Redesigning an antibody Fv against a DUF2019 domain-containing protein

The target is a DUF2019 domain-containing protein from Bacillota, and the binder is an antibody Fv with a heavy chain (HC) and a light chain (LC), each numbered sequentially from its first residue.

Target sequence: MKNEIDKFVNACIEKGRFEELGDSKSGNKCYKIIRSVYEQLRDSGRLNELTTLLEHENPYVRLWASSYALQIVPKQAEETLEKLSAIKSVMAGFSAKITLQEWKKGNLKF

Starting Fv, VH (HC) and VL (LC): VH: EVQLQQSGAELVKPGASVKLSCTASGFTFTEYAIHWVKQRPEKGLEWIGRIIPETGSTKYDPKFQDKATITADTSSNTAYLQLSSLTSEDTAVYYCAGNRTAAFEYWGQGTTLTVSS VL: DIQMTQSPASLSASVGETVTITCRASGNIYGYLAWYQQKQGKSPQLLVYNADYLADGVPSRFSGSGSGTQYSLKINSLQPEDFGSYYCQHHYGDLRTFGGGTKLEIK

Every structure and every outcome below comes from a structure prediction model, and none has been confirmed by experiment.

The first candidate carried HC I52F, a replacement in CDR-H2. It came out far behind the starting design in the prediction, so the start remained the running best. I52 had rested against the target's L21 and D23. With F52 the model found no placement it could trust, so the new contacts cannot be read. A likely reason is size: the phenylalanine ring is bulkier than the isoleucine it replaced.

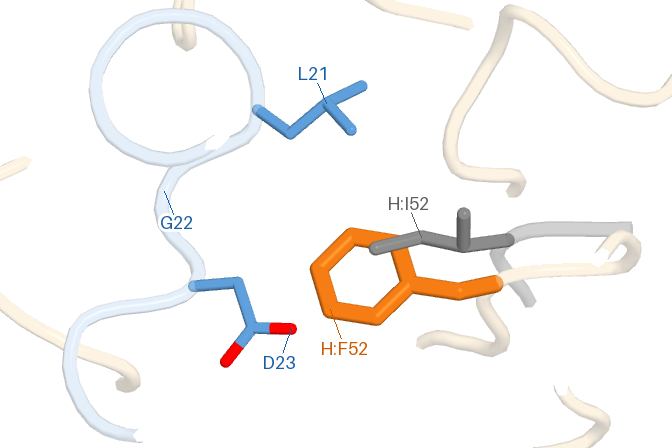
HC I52F beside the target's L21, G22 and D23, with the old side chain gray, the new one orange and the target's residues blue. Dashes in these pictures mark polar contacts in a single prediction; only those that persist from model to model count as bonds in the text.

The next candidate paired LC Y53E in CDR-L2 with LC G93V in CDR-L3. The pair was predicted to be strongly damaging, and the start stayed in place. Y53 had lain against the target's K88 and S89, while G93 had only a slight contact with the target's G22. No reliable pose emerged for the double variant. Loss of the tyrosine ring at 53 may have contributed, but the two replacements were not separated.

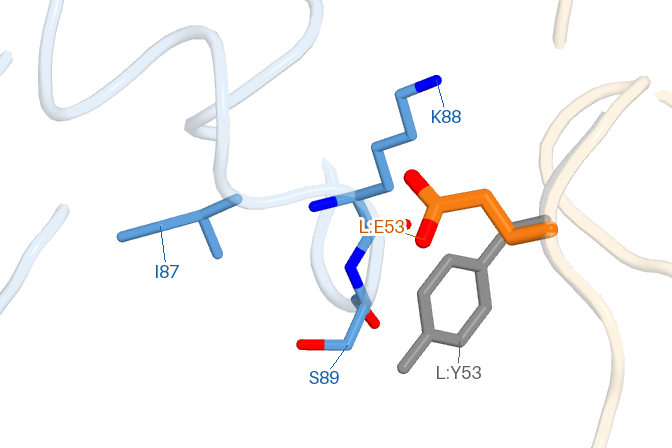
LC Y53E near the target's I87, K88 and S89, with the variant laid onto the earlier design's pose.

LC Y32F/N50Q followed, changing CDR-L1 and CDR-L2 together. This candidate came out behind, and the start was kept. F32 still touched the target's M91 but no longer F94. At position 50, the asparagine side chain had hydrogen-bonded to the backbone of the target's K88; the longer glutamine bonded to the backbone of S89 instead and leaned on both residues. HC S57 gained a hydrogen bond to the target's D23, but HC N99 and HC A102 lost theirs to E20. Those losses may outweigh the gain, though which replacement caused them is unknown.

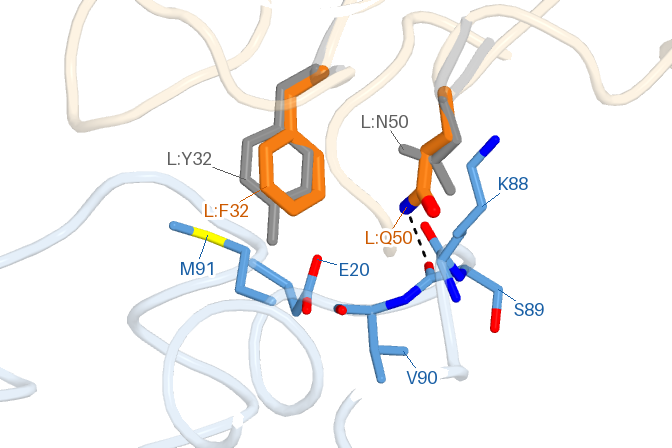
LC Y32F and N50Q near the target's E20, K88, S89, V90 and M91, with the old binder laid onto the new pose.

HC R100Q, in CDR-H3, was then combined with LC Y53K. The prediction put this candidate far behind, leaving the start as the running best. R100 had made only light contact with the target's E20 and L21, whereas Y53 covered K88 and S89. Again the model gave no dependable pose. Lysine, like glutamate before it, lacks tyrosine's aromatic ring, which may be what this spot misses; the HC change clouds that reading.

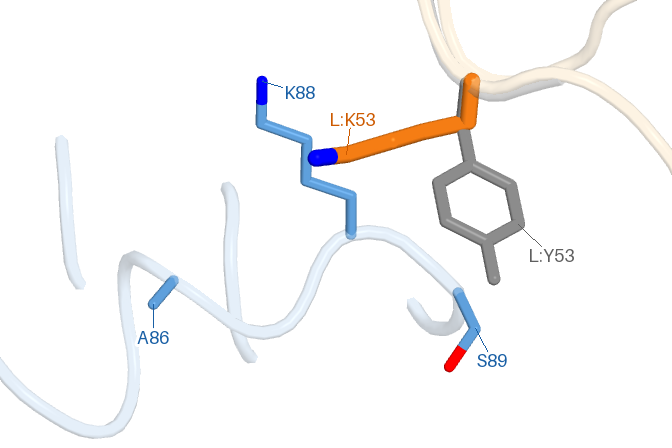
LC Y53K near the target's A86, K88 and S89, with the variant laid onto the earlier design's pose.

LC D94R, in CDR-L3, was tested alone. It was predicted to be severely damaging, and the start was retained. D94 had been in close contact with the target's S24, hydrogen-bonding to both its backbone and its side chain. The model could not place the arginine variant with confidence. Arginine is much longer and carries the opposite charge, so it probably could not stand in for the compact, acidic aspartate.

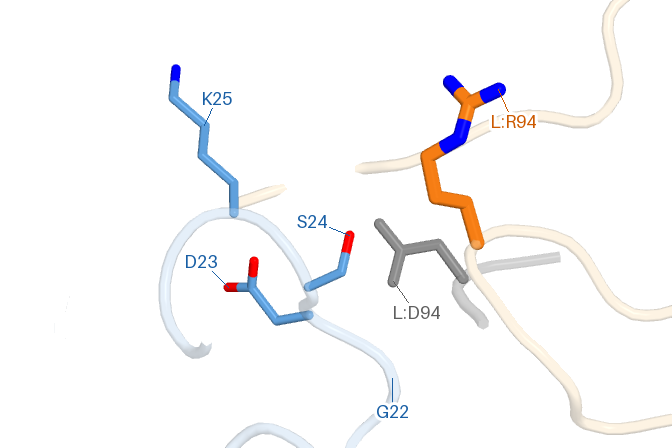
LC D94R near the target's G22, D23, S24 and K25, with the variant laid onto the earlier design's pose.

HC E31K, in CDR-H1, was joined with LC Y32F. The pair was predicted to be advantageous and became the running best. E31 had only grazed the target's L21. K31 lay against the target's R17, and its backbone hydrogen-bonded to that residue, even though the two side chains carry like charges. F32 kept the contacts Y32 had made with M91 and F94. The new contacts at R17 may have helped, but credit cannot be divided between the replacements.

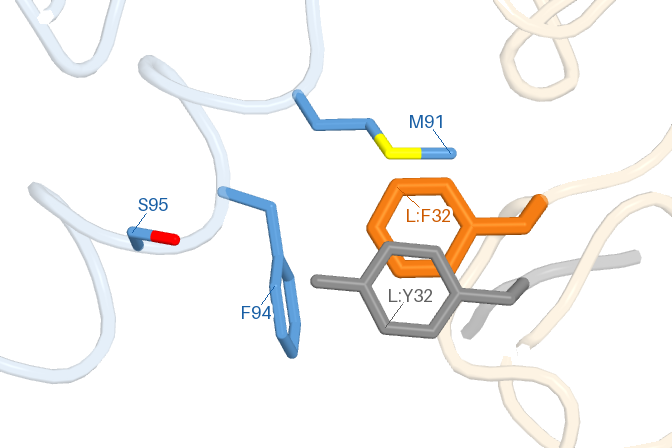
LC Y32F beside the target's M91, F94 and S95.

From this new base came HC R100S/LC F32K. It fell behind, so the running best did not change. S100 made no lasting contact with the target. K32 formed a salt bridge with the target's E20 and still touched M91, but contact with F94 was gone. Elsewhere, HC K31 lost its contacts with R17, and LC Y49 lost its hydrogen bond to the backbone of S89. The new salt bridge apparently did not make up for these losses.

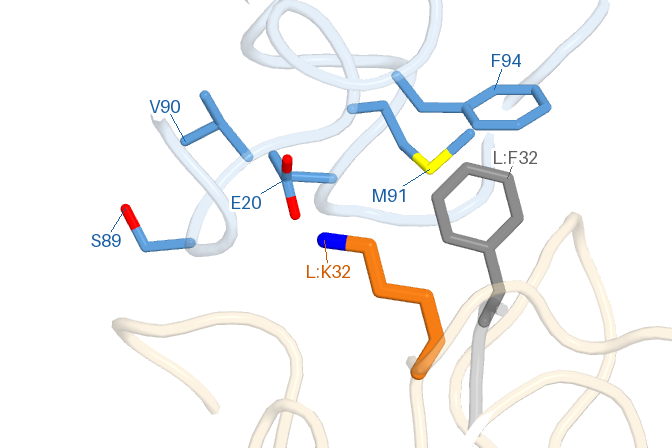
LC F32K near the target's E20, S89, V90, M91 and F94.

LC R96Y altered CDR-L3 on its own. It came out far behind in the prediction and was not carried forward. R96 had made only light contact with the target's E20, L21 and G22, while the tyrosine side chain gained a hydrogen bond to the backbone of L21. Yet HC K31 lost its contacts with R17, and LC Y49 its bond to S89. One possible reason is that tyrosine lacks arginine's positive charge beside the acidic E20.

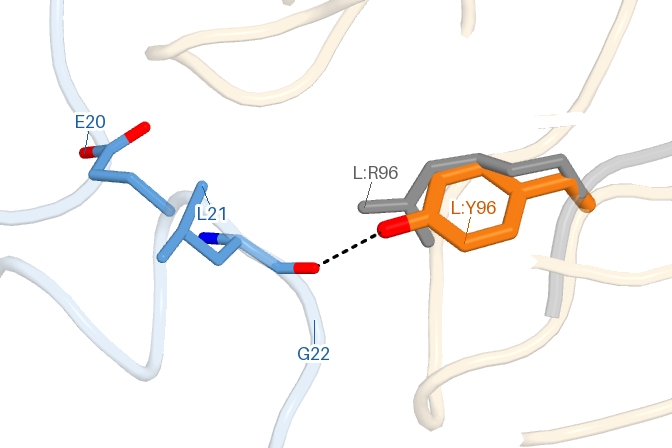
LC R96Y beside the target's E20, L21 and G22.

HC E54D shortened an acidic side chain in CDR-H2. This replacement came out ahead and was carried forward as the running best. Both residues formed a salt bridge with the target's R17, and both sat near the like-charged E14. The listed contacts therefore do not explain the gain; they show only that the shorter acid preserved the pairing.

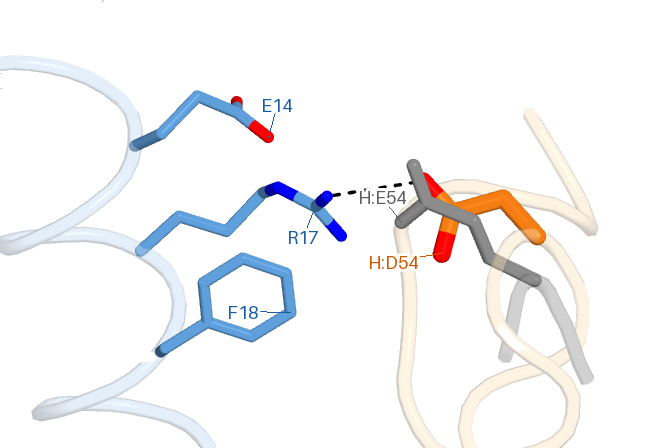
HC E54D beside the target's E14, R17 and F18.

HC T101W/A102S changed two neighbors in CDR-H3. The prediction placed the candidate far behind, and the running best stood. T101 had touched the target's E20, L21 and S89 only lightly; W101 pressed against E20 and V90. S102 kept the backbone-to-backbone hydrogen bond with E20. On the light chain, Y49 lost its bond to S89 and D52 its salt bridge with K88. The large tryptophan may have disturbed the fit, though the pair leaves this open.

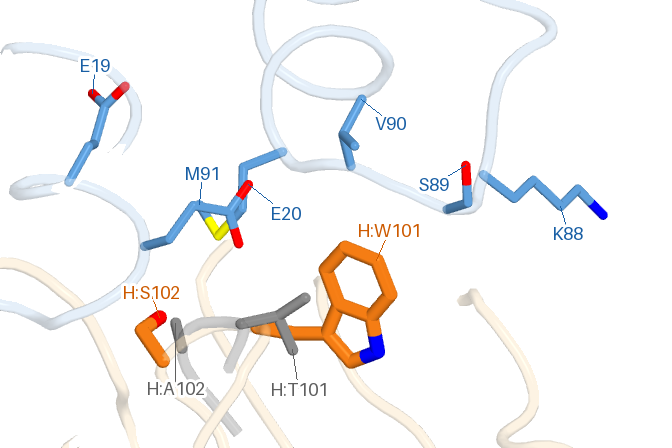
HC T101W and A102S near the target's E19, E20, K88, S89, V90 and M91, with the old binder laid onto the new pose.

HC T101Y then tested the same position alone. It was predicted to be damaging, though less severely than the previous pair, and was set aside. Y101 made only a faint contact with the target's E20. The backbone hydrogen bond from HC K31 to R17 disappeared, as did the one from LC Y49 to S89. Together with the tryptophan result, this suggests that a large aromatic side chain fits poorly here.

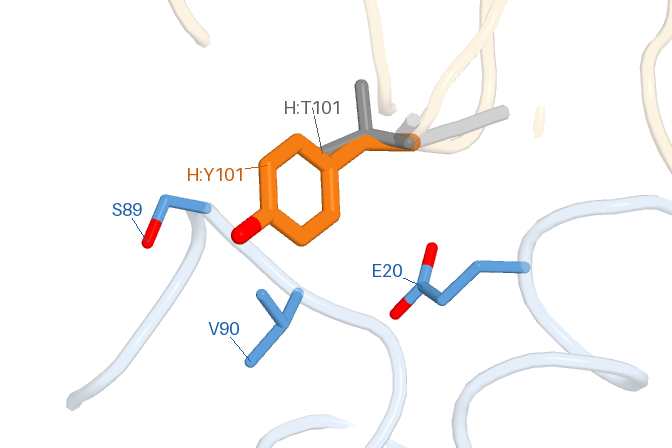
HC T101Y near the target's E20, S89 and V90.

HC R100Y/LC F32M came next. It too fell behind, and the running best was unchanged. Y100 gained contact with the target's R17, but M32 reached only M91, where F32 had touched both M91 and F94. LC Y49 again lost its bond to S89. Methionine is greasy but not aromatic, so the missing ring may matter, although the HC change could also be responsible.

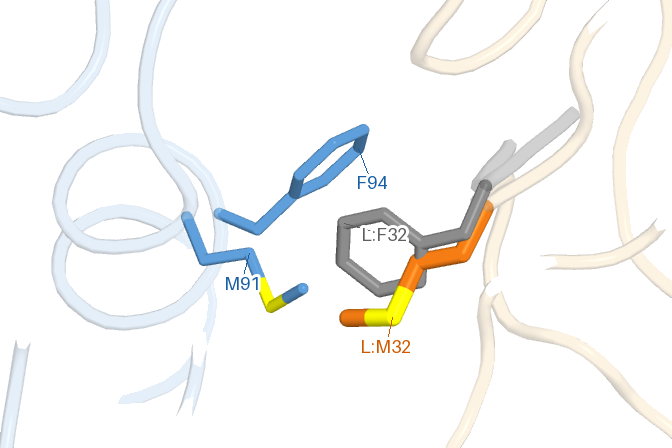
LC F32M beside the target's M91 and F94.

LC Y30F/F32W placed two aromatic replacements in CDR-L1. The candidate was predicted to be tolerated, roughly level with the running best, which was kept. F30 had a weaker contact with the target's F94 than Y30 had, while W32 retained contact with both M91 and F94. Keeping an aromatic ring at 32 probably helped preserve the fit.

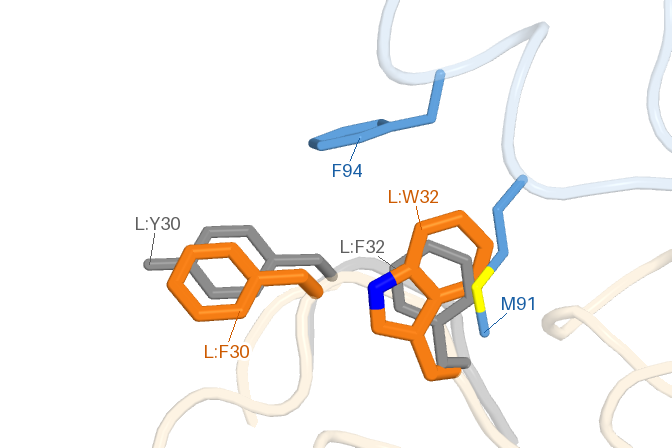
LC Y30F and F32W beside the target's M91 and F94.

HC A33G/E105D combined a change in CDR-H1 with one in CDR-H3. The pair came out ahead and became the running best. G33 touched the target's L21 less than A33 had, and neither E105 nor D105 had a lasting target contact. LC D94 gained contact with the target's D23. These contacts do not clearly account for the gain, and neither replacement can claim it alone.

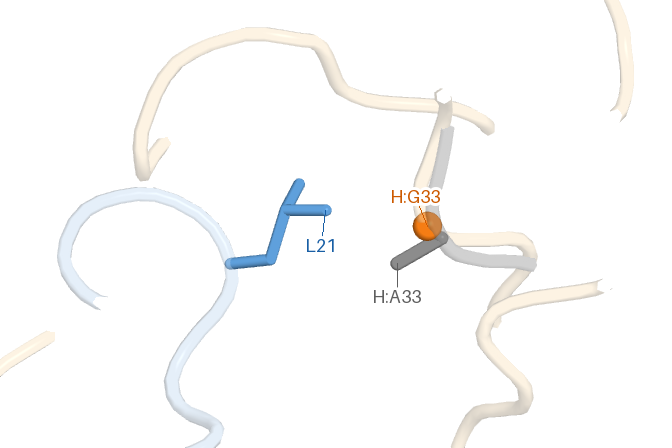
HC A33G beside the target's L21.

HC Y32R introduced a positive charge in CDR-H1. It was predicted to be damaging and was not kept. Tyrosine and arginine alike made only slight contact with the target's L21. The backbone hydrogen bond from HC A102 to the target's E20 was lost, but why a change at 32 would cause that is not evident from the contacts.

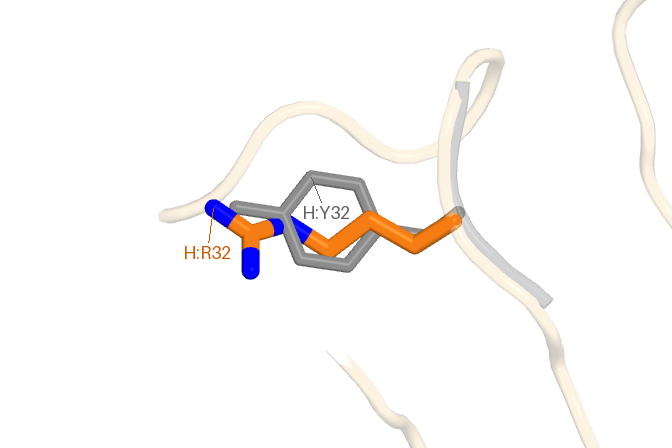
HC Y32R, with no target residue close enough to be drawn.

HC I52M returned to the CDR-H2 position changed in the first candidate. It came out far behind, and the running best held. I52 now touched the target's F18, L21 and D23; M52 kept the last two but lost F18. HC K31's backbone bond to R17 and LC D94's contact with D23 also went. Since phenylalanine fared badly too, the site may depend on isoleucine's particular shape, not simply on greasiness.

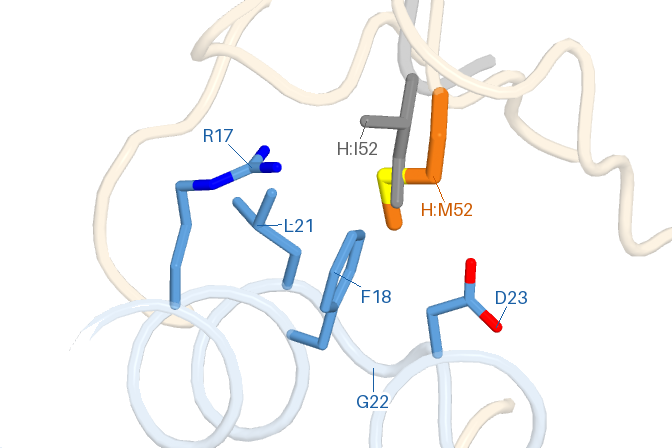
HC I52M near the target's R17, F18, L21, G22 and D23.

HC T55I made another CDR-H2 side chain more hydrophobic. This replacement was predicted to be advantageous and was carried forward as the running best. Threonine and isoleucine both rested against the target's F18. The greasier isoleucine is probably the better partner for that aromatic ring.

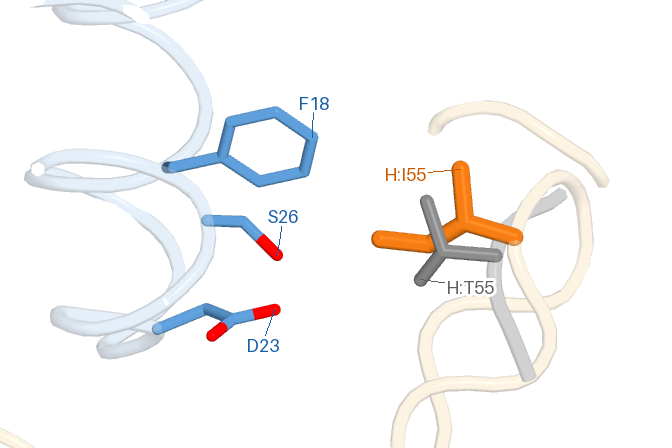
HC T55I near the target's F18, D23 and S26.

LC R96L revisited CDR-L3. It came out behind, leaving the running best as it was. The arginine side chain had by now formed a hydrogen bond to the backbone of the target's E20; leucine made no lasting target contact. Leucine cannot form that side-chain bond, a likely reason for the setback.

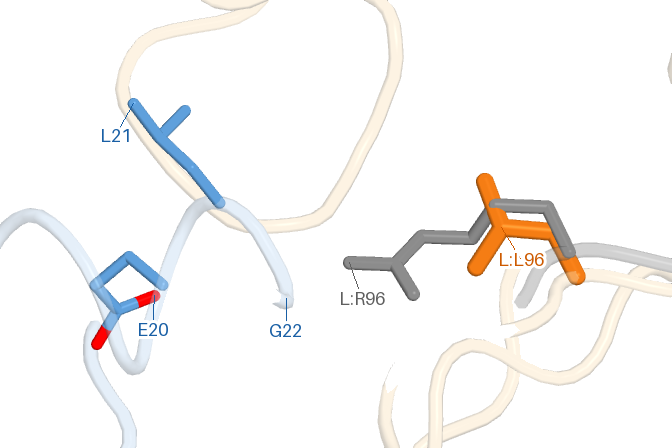
LC R96L near the target's E20, L21 and G22.

The overall best was therefore the candidate that introduced HC T55I. It carries HC E31K/A33G/E54D/T55I/E105D and LC Y32F, and is predicted to be far better than the start.

Final Fv, VH (HC) and VL (LC): VH: EVQLQQSGAELVKPGASVKLSCTASGFTFTKYGIHWVKQRPEKGLEWIGRIIPDIGSTKYDPKFQDKATITADTSSNTAYLQLSSLTSEDTAVYYCAGNRTAAFDYWGQGTTLTVSS VL: DIQMTQSPASLSASVGETVTITCRASGNIYGFLAWYQQKQGKSPQLLVYNADYLADGVPSRFSGSGSGTQYSLKINSLQPEDFGSYYCQHHYGDLRTFGGGTKLEIK

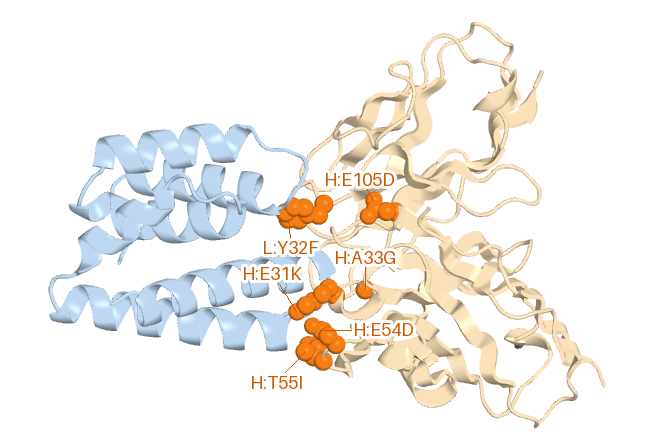
The whole final complex, with the target pale blue, the binder pale orange and the side chains that differ from the start shown as orange spheres.

For this target, the predictions favor a heavy chain with isoleucine at HC 52 against F18, L21 and D23, a short acid at HC 54 to pair with R17, and a hydrophobic side chain at HC 55 against F18. Lysine at HC 31 adds contact with R17, but its benefit was never separated from that of LC Y32F. At HC 101, threonine is favored over large aromatics. On the light chain, they favor an aromatic residue at LC 32 facing M91 and F94, aspartate at LC 94 for S24, and arginine at LC 96 near E20. Tyrosine at LC 53 also looks worth keeping against K88 and S89, though its replacements were tested only in pairs. The changes to avoid are phenylalanine or methionine at HC 52, arginine at LC 94, and tyrosine or leucine at LC 96. A new contact is not enough by itself: several candidates gained one and still came out behind.